The binder covers a largely hydrophobic surface on a DUF192 domain-containing protein from Negativicutes, formed by a helix, part of a strand and the nearby loops. All structures and binding outcomes described here are computed rather than measured.

The target sequence: MRKIYLSLQDSAADNLLEISVADTFLSRLKGLLGTAELAENQGLLLCNCNSVHMIGMRYALDIVYLDKNGVILKIIENLKPWQTSYCWSAKDTLEVKSGTIQRLHWKVGDQLRQNK

The starting minibinder, 92 residues long: NHMVKDEKKALELLKELKAKIHEKLGSKKLENMVQAIMNKLEKTDFSDKKGKEFLEFVKIIHDFVDTVELTKKQAKMLLILIAEALVALANQ

This is the structural model for those sequences.
Amino acid sequence: MRKIYLSLQDSAADNLLEISVADTFLSRLKGLLGTAELAENQGLLLCNCNSVHMIGMRYALDIVYLDKNGVILKIIENLKPWQTSYCWSAKDTLEVKSGTIQRLHWKVGDQLRQNK
Amino acid sequence: NHMVKDEKKALELLKELKAKIHEKLGSKKLENMVQAIMNKLEKTDFSDKKGKEFLEFVKIIHDFVDTVELTKKQAKMLLILIAEALVALANQ
């Protein structure tokens, strides 16, 4: 699975997240199922995806819904196993370790950018 | 139907899953869902790659069912995920 690096636009360089990309139907359906809990700087981007299911998950996640420009549309902190969420206007969905949003102080309207 | 090695392994895990559902939950409805998935798998000809992908997915859910106490509703949701993975791989 390919990886990208994301940070908040205009943020310090030390806040890079290593994000795996799920861009097929099966990779989006599988998500993080069967994986160990994310490290503090890790996440999963669900491309062309406006919803999350936590079916069969063993840990909670922070969920970030993004528009086509990487602008945060909606945040769900600590989405628990067996829960679902959606944001019908979202282009992509980002999953990160629970607590990441609070640690990095992300808010609706902030813009994420991909780094090299 | 010609089943590759990993498809046959997935079938064996599904047989185990059916038995675990019987033992832990006693739900005939859920057991019948597993049987329907097994029947569909037996009629599906996967490439080696697709067979391996499906086996990996079934292993994850089998291990989860083996290690976690589930409600019947939660078990149903997991079986739906297996069925969706099977259909998605079969239609590629």
């Amino acid at each position: 699975m390919r990886k990208i690096y994301l940070s908040l636009q205009d943020s310090a360089a030390d806040n890079l997240l290593e994000i795996s990309v799920a861009d097929t139907f099966l990779s989006r359906l599988k998500g993080l199922l069967g994986t160990a809990e994310l490290a503090e700087n890790q996440g999963l981007l669900l491309c062309n995806c406006n919803s999350v299911h936590m079916i069969g998950m063993r840990y909670a996640l922070d969920i970030v819904y993004l528009d086509k420009n990487g602008v945060i549309l909606k945040i769900i902190e600590n989405l628990k196993p067996w829960q679902t969420s959606y944001c019908w206007s979202a282009k992509d969905t980002l999953e990160v370790k629970s607590g990441t949003i609070q640690r990095l102080h992300w808010k609706v309207g902030d813009q994420l950018r991909q780094n090299k | 139907n010609h089943m590759v090695k990993d498809e046959k392994k997935a079938l064996e895990l599904l047989k185990e899953l059916k038995a675990k559902i019987h033992e832990k939950l006693g739900s005939k409805k859920l057991e019948n869902m597993v049987q329907a998935i097994m029947n569909k798998l037996e009629k599906t000809d996967f490439s080696d790659k697709k067979g391996k992908e499906f086996l990996e997915f079934v292993k994850i859910i089998h291990d989860f069912v083996d290690t976690v106490e589930l409600t019947k509703k939660q078990a149903k949701m997991l079986l739906i995920l297996i069925a969706e993975a099977l259909v998605a791989l079969a239609n590629q």

At the start, binder helix 3 lies against target K30, L33, G34, G56, R58 and W82. Helix 4 runs from target W82 and I55, past H53 and L29, to F25 and L26. Each mutant carries one swap in the binder and is compared with the parent sequence, meaning the best design up to that point.

The first swap is L89R, in helix 4, and the predicted outcome is a decline in binding. Leucine rests against target L26, whereas the arginine mutant cannot be placed reliably. A long, charged side chain is probably a poor partner for that leucine.

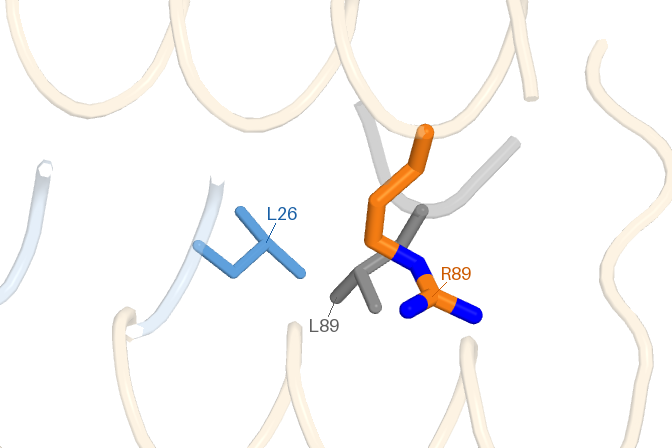
L89R beside target L26, with the old side chain in gray, the new one in orange and the target in blue. Throughout, dashed lines are the polar contacts of just the one model drawn; only those that persist from model to model count as bonds in the text.

M77Y, set against the parent sequence, is predicted to be about equivalent. This helix 4 methionine touches target I55 and W82, while tyrosine keeps only I55. The contact from here to W82 seems dispensable.

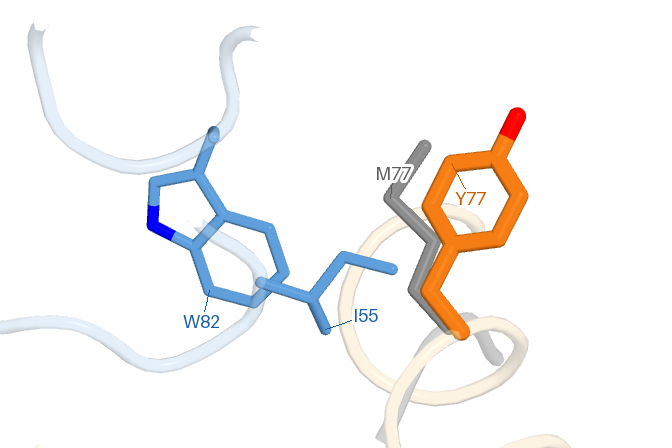
M77Y with target I55 and W82.

According to the modelling, M77G leaves binding essentially unaffected. Glycine, having no side chain, loses target W82 and only grazes I55, which suggests that methionine contributes little.

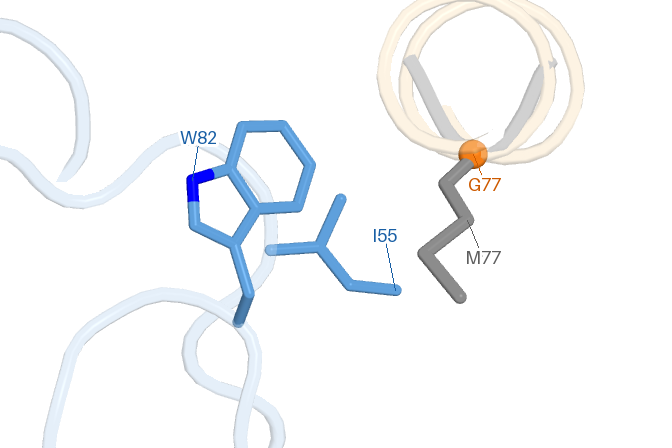
M77G with target I55 and W82.

With M77K, the binder is expected to hold the target more tightly. Lysine lies against target I55 and W82 as methionine does, which its long hydrocarbon stem allows. Elsewhere, binder F57 and E84 both pick up target L29, so the benefit may be indirect. This mutant becomes the parent sequence.

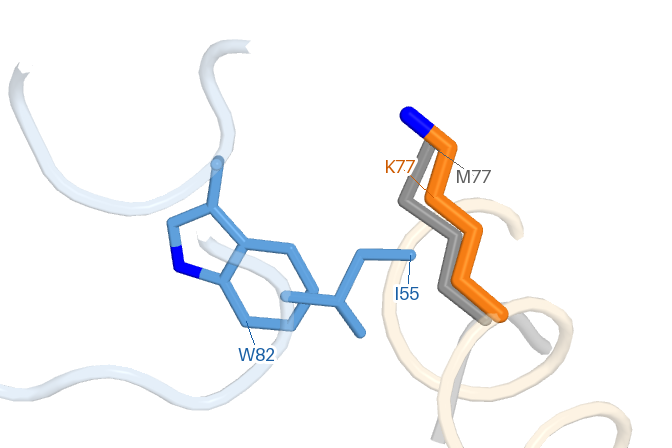
M77K with target I55 and W82.

A88G improves predicted binding and is carried forward. In helix 4, alanine presses on target F25, which glycine hardly reaches. Binder F57 gains target L26 and binder I60 gains target K30, while binder E84 loses its packing on target L29. Removing the methyl group may let helix 3 settle closer.

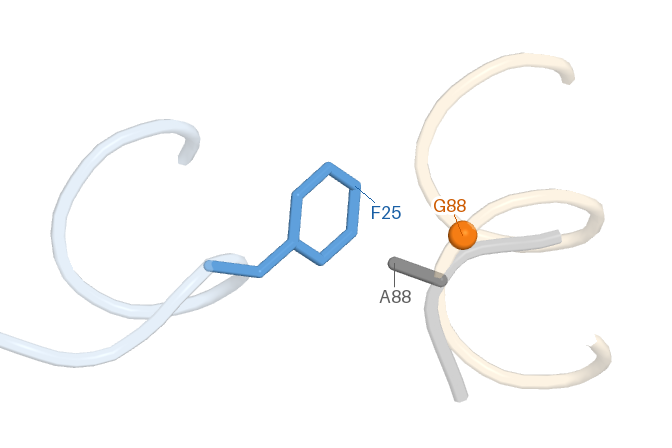
A88G with target F25.

A85M is flagged for a large predicted loss of affinity. This helix 4 alanine sits at the edge of contact with target F25, L26 and L29, and with methionine no dependable bound arrangement emerges. The hydrophobic chemistry matches, so a lack of room is the likelier cause.

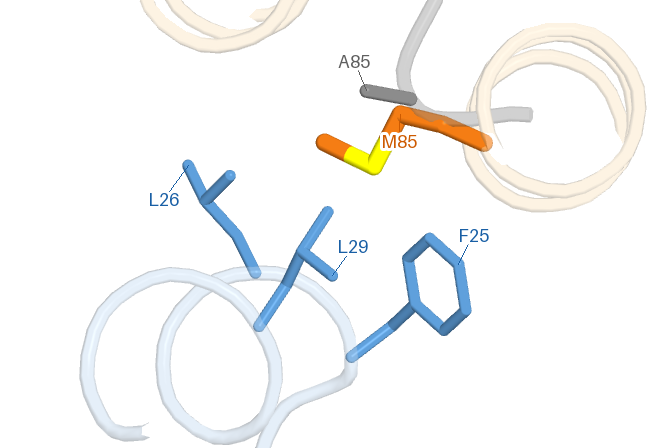
A85M with target F25, L26 and L29.

The next swap is G88V, and the computed outcome is a steep decline in binding. Valine restores packing on target F25, and binder E56 forms a salt bridge with target K30, but binder F57 loses target L26. Glycine, alanine and valine rank in order of size, smallest first, suggesting that bulk here props the surfaces apart.

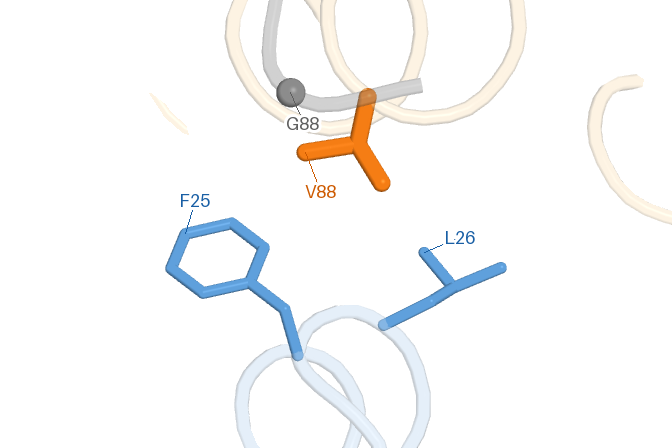
G88V with target F25 and L26.

K77M, compared with the parent sequence, gives roughly equivalent predicted binding, so lysine stays. Methionine covers the same target residues, I55 and W82, while binder I60 loses target G34. Lysine's earlier advantage does not show now that G88 is present, and the contacts do not explain why.

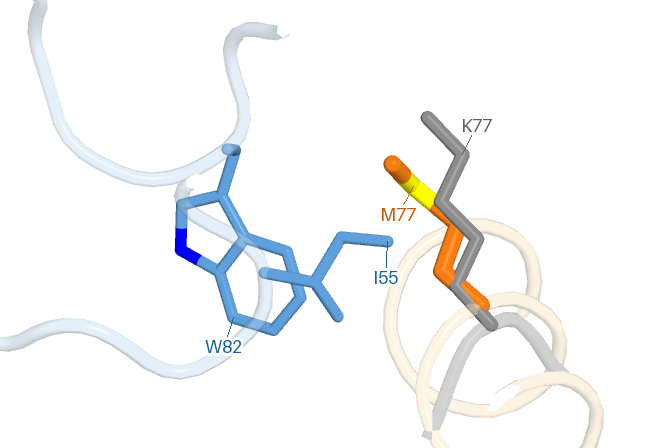
K77M with target I55 and W82.

In the modelled complex, H2N leaves binding much as it is. Neither histidine nor asparagine makes lasting contact with the target from this binder loop, which presumably accounts for the indifference.

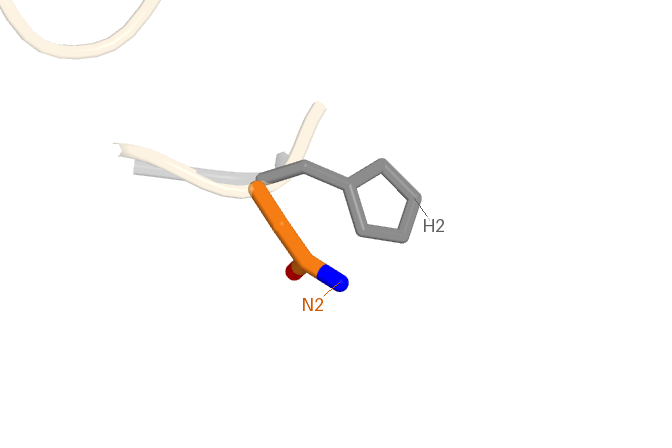
H2N, with no target residue near enough to draw.

As for F64I, the mutant is predicted to bind more tightly, and it becomes the parent sequence. The helix 3 phenylalanine lies against target G56, R58 and W82. Isoleucine keeps G56 and trades the others for L33, while binder I60 loses target G34. A compact, branched side chain may fit beside the target leucine better than a broad ring.

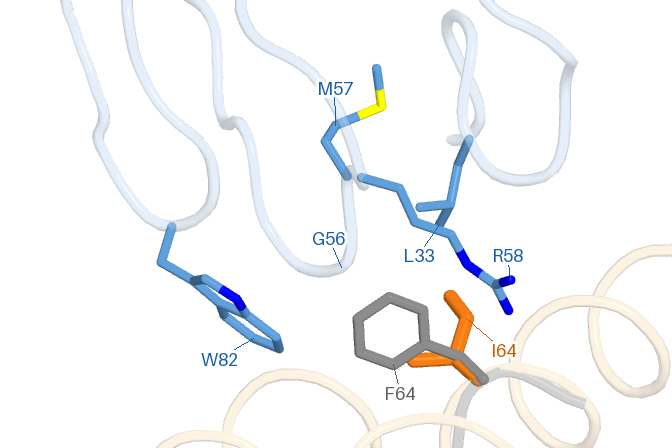
F64I with target L33, G56, M57, R58 and W82.

I60E weakens predicted binding. Isoleucine in helix 3 nestles against target K30 and L33, whereas glutamate merely brushes them and G34. No salt bridge to K30 appears, so the swap seems to give up hydrophobic packing without compensation.

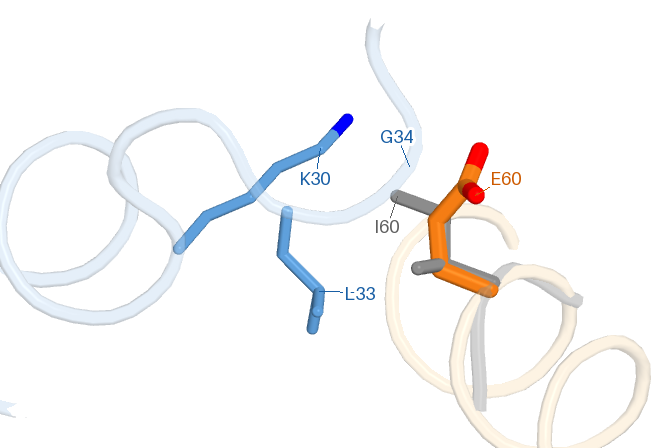
I60E with target K30, L33 and G34.

L89V registers as a predicted loss of affinity. Valine is still hydrophobic, but it is shorter and scarcely meets target L26. Taken with the arginine mutant, this suggests that position 89 needs both reach and nonpolar character.

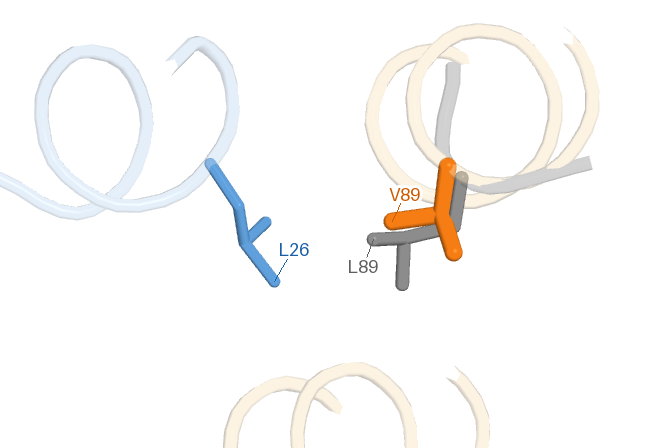
L89V with target L26.

The binder next receives E84I, and the predicted outcome is an improvement in binding. Glutamate in helix 4 only skims target F25 and L29, while isoleucine packs against both. Offering these nonpolar side chains hydrocarbon in place of a charge plausibly explains the gain. The swap joins the parent sequence.

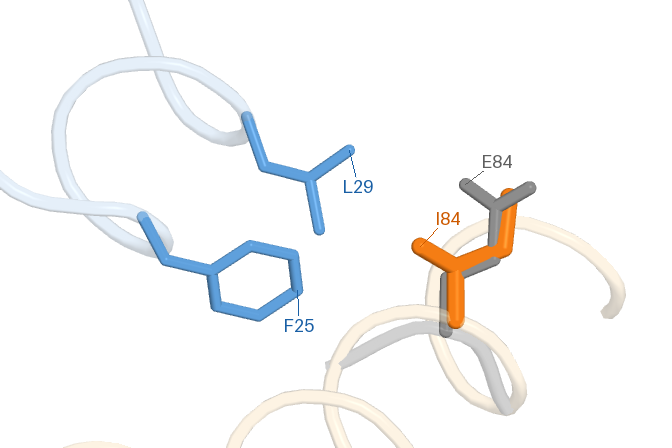
E84I with target F25 and L29.

A85D is computed to bind more weakly than the parent sequence. Aspartate exchanges alanine's faint contact with target F25, L26 and L29 for packing and a salt bridge with K30. Binder F57, I60 and L81 gain target L33, G34 and L29 respectively, but binder E53 and F57 lose target L26, and F57 also loses L29. The new charge pair apparently cannot repay the disturbed packing on the target helix.

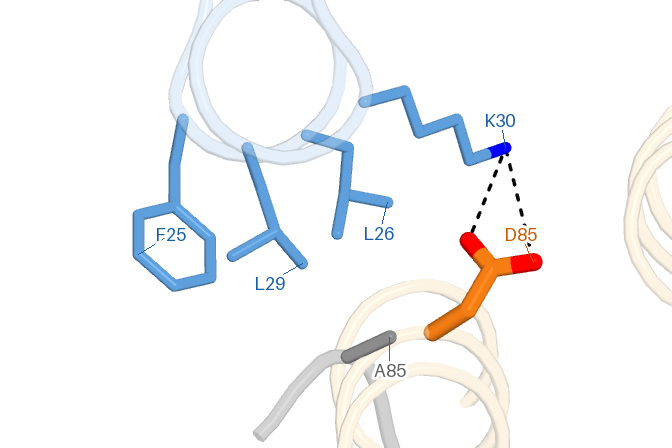
A85D with target F25, L26, L29 and K30.

According to the modelling, K77Q leaves binding about the same, and lysine is kept. Glutamine also lies along target I55 and W82, so a positive charge appears unnecessary here.

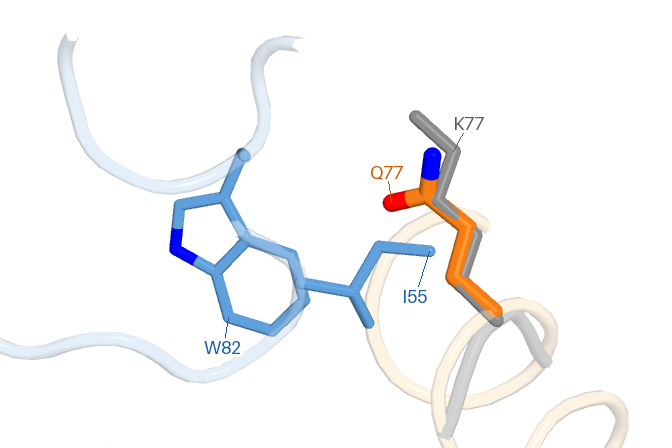
K77Q with target I55 and W82.

With V68D, the binder is expected to bind much like the parent sequence. Valine, in a binder loop, is only just in contact with target R58, and aspartate forms a salt bridge to it. The cost of drawing both charges out of water may cancel their attraction.

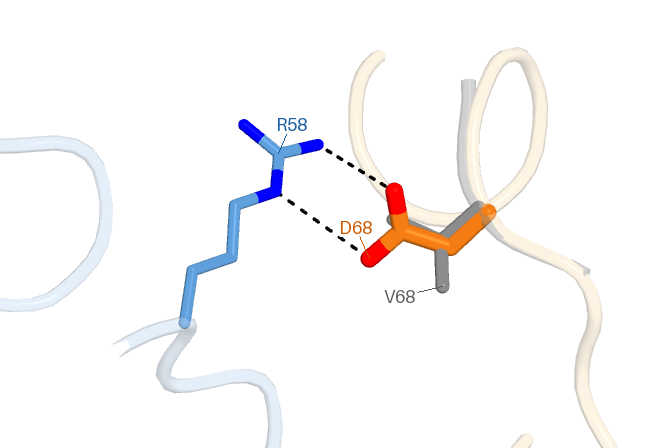
V68D with target R58.

V68E has no appreciable effect on predicted binding. The longer glutamate also turns valine's glancing contact with target R58 into a salt bridge, so reach does not seem to be the limitation. Valine stays.

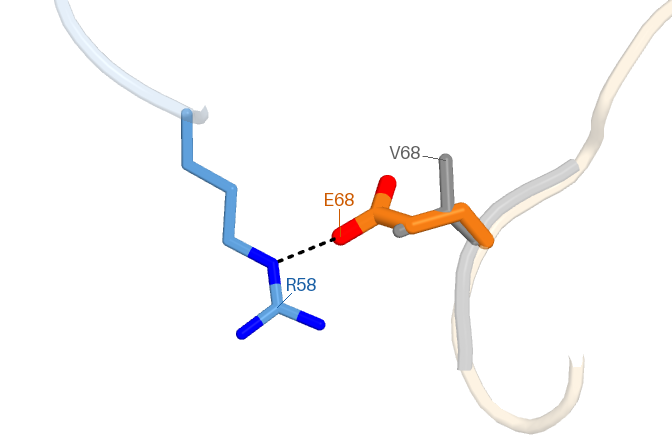
V68E with target R58.

The best design of the series carries F64I+M77K+E84I+A88G. It is predicted to bind far better than the start, and its interface is modelled with confidence.

Its sequence: NHMVKDEKKALELLKELKAKIHEKLGSKKLENMVQAIMNKLEKTDFSDKKGKEFLEFVKIIHDIVDTVELTKKQAKKLLILIAIALVGLANQ

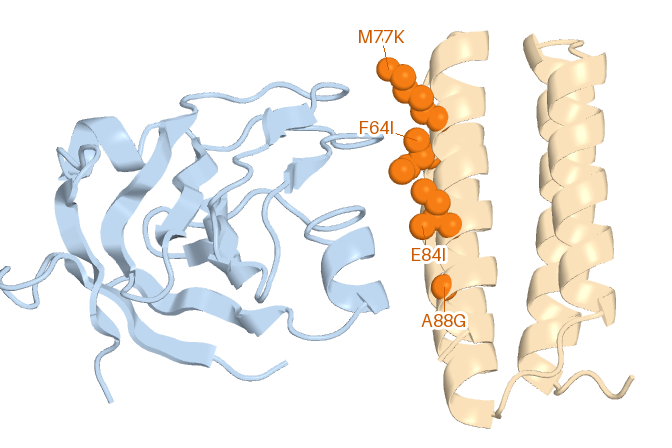
The final complex, with the target in pale blue, the binder in pale orange and the side chains that differ from the start as orange spheres.

The predictions favor a binder that covers the target helix with well-fitted hydrophobic side chains. Binder F57 spans target L26, L29 and K30, isoleucine at 84 meets target F25 and L29, and leucine at 89 reaches target L26. Beside these, small residues do best: alanine at binder position 85 and glycine at 88. Isoleucines at binder positions 60 and 64 suit the area around target L33.

The rest of the modelled interface includes binder L70, Q74, K77, L78 and L81 across target W82, I55 and H53, binder E53 on target L26, and binder D63 and T67 making a salt bridge and a hydrogen bond to target R58. Of these binder positions only 77 is varied, and it tolerates very different side chains, with lysine ahead in one comparison only.

The predictions argue against bulk at binder positions 85 and 88, a shorter side chain at 89, and the charged residues tried at 60, 85 and 89. No mutant that adds a salt bridge outranks its parent sequence, so on this surface they favor attending first to the size and shape of nonpolar side chains.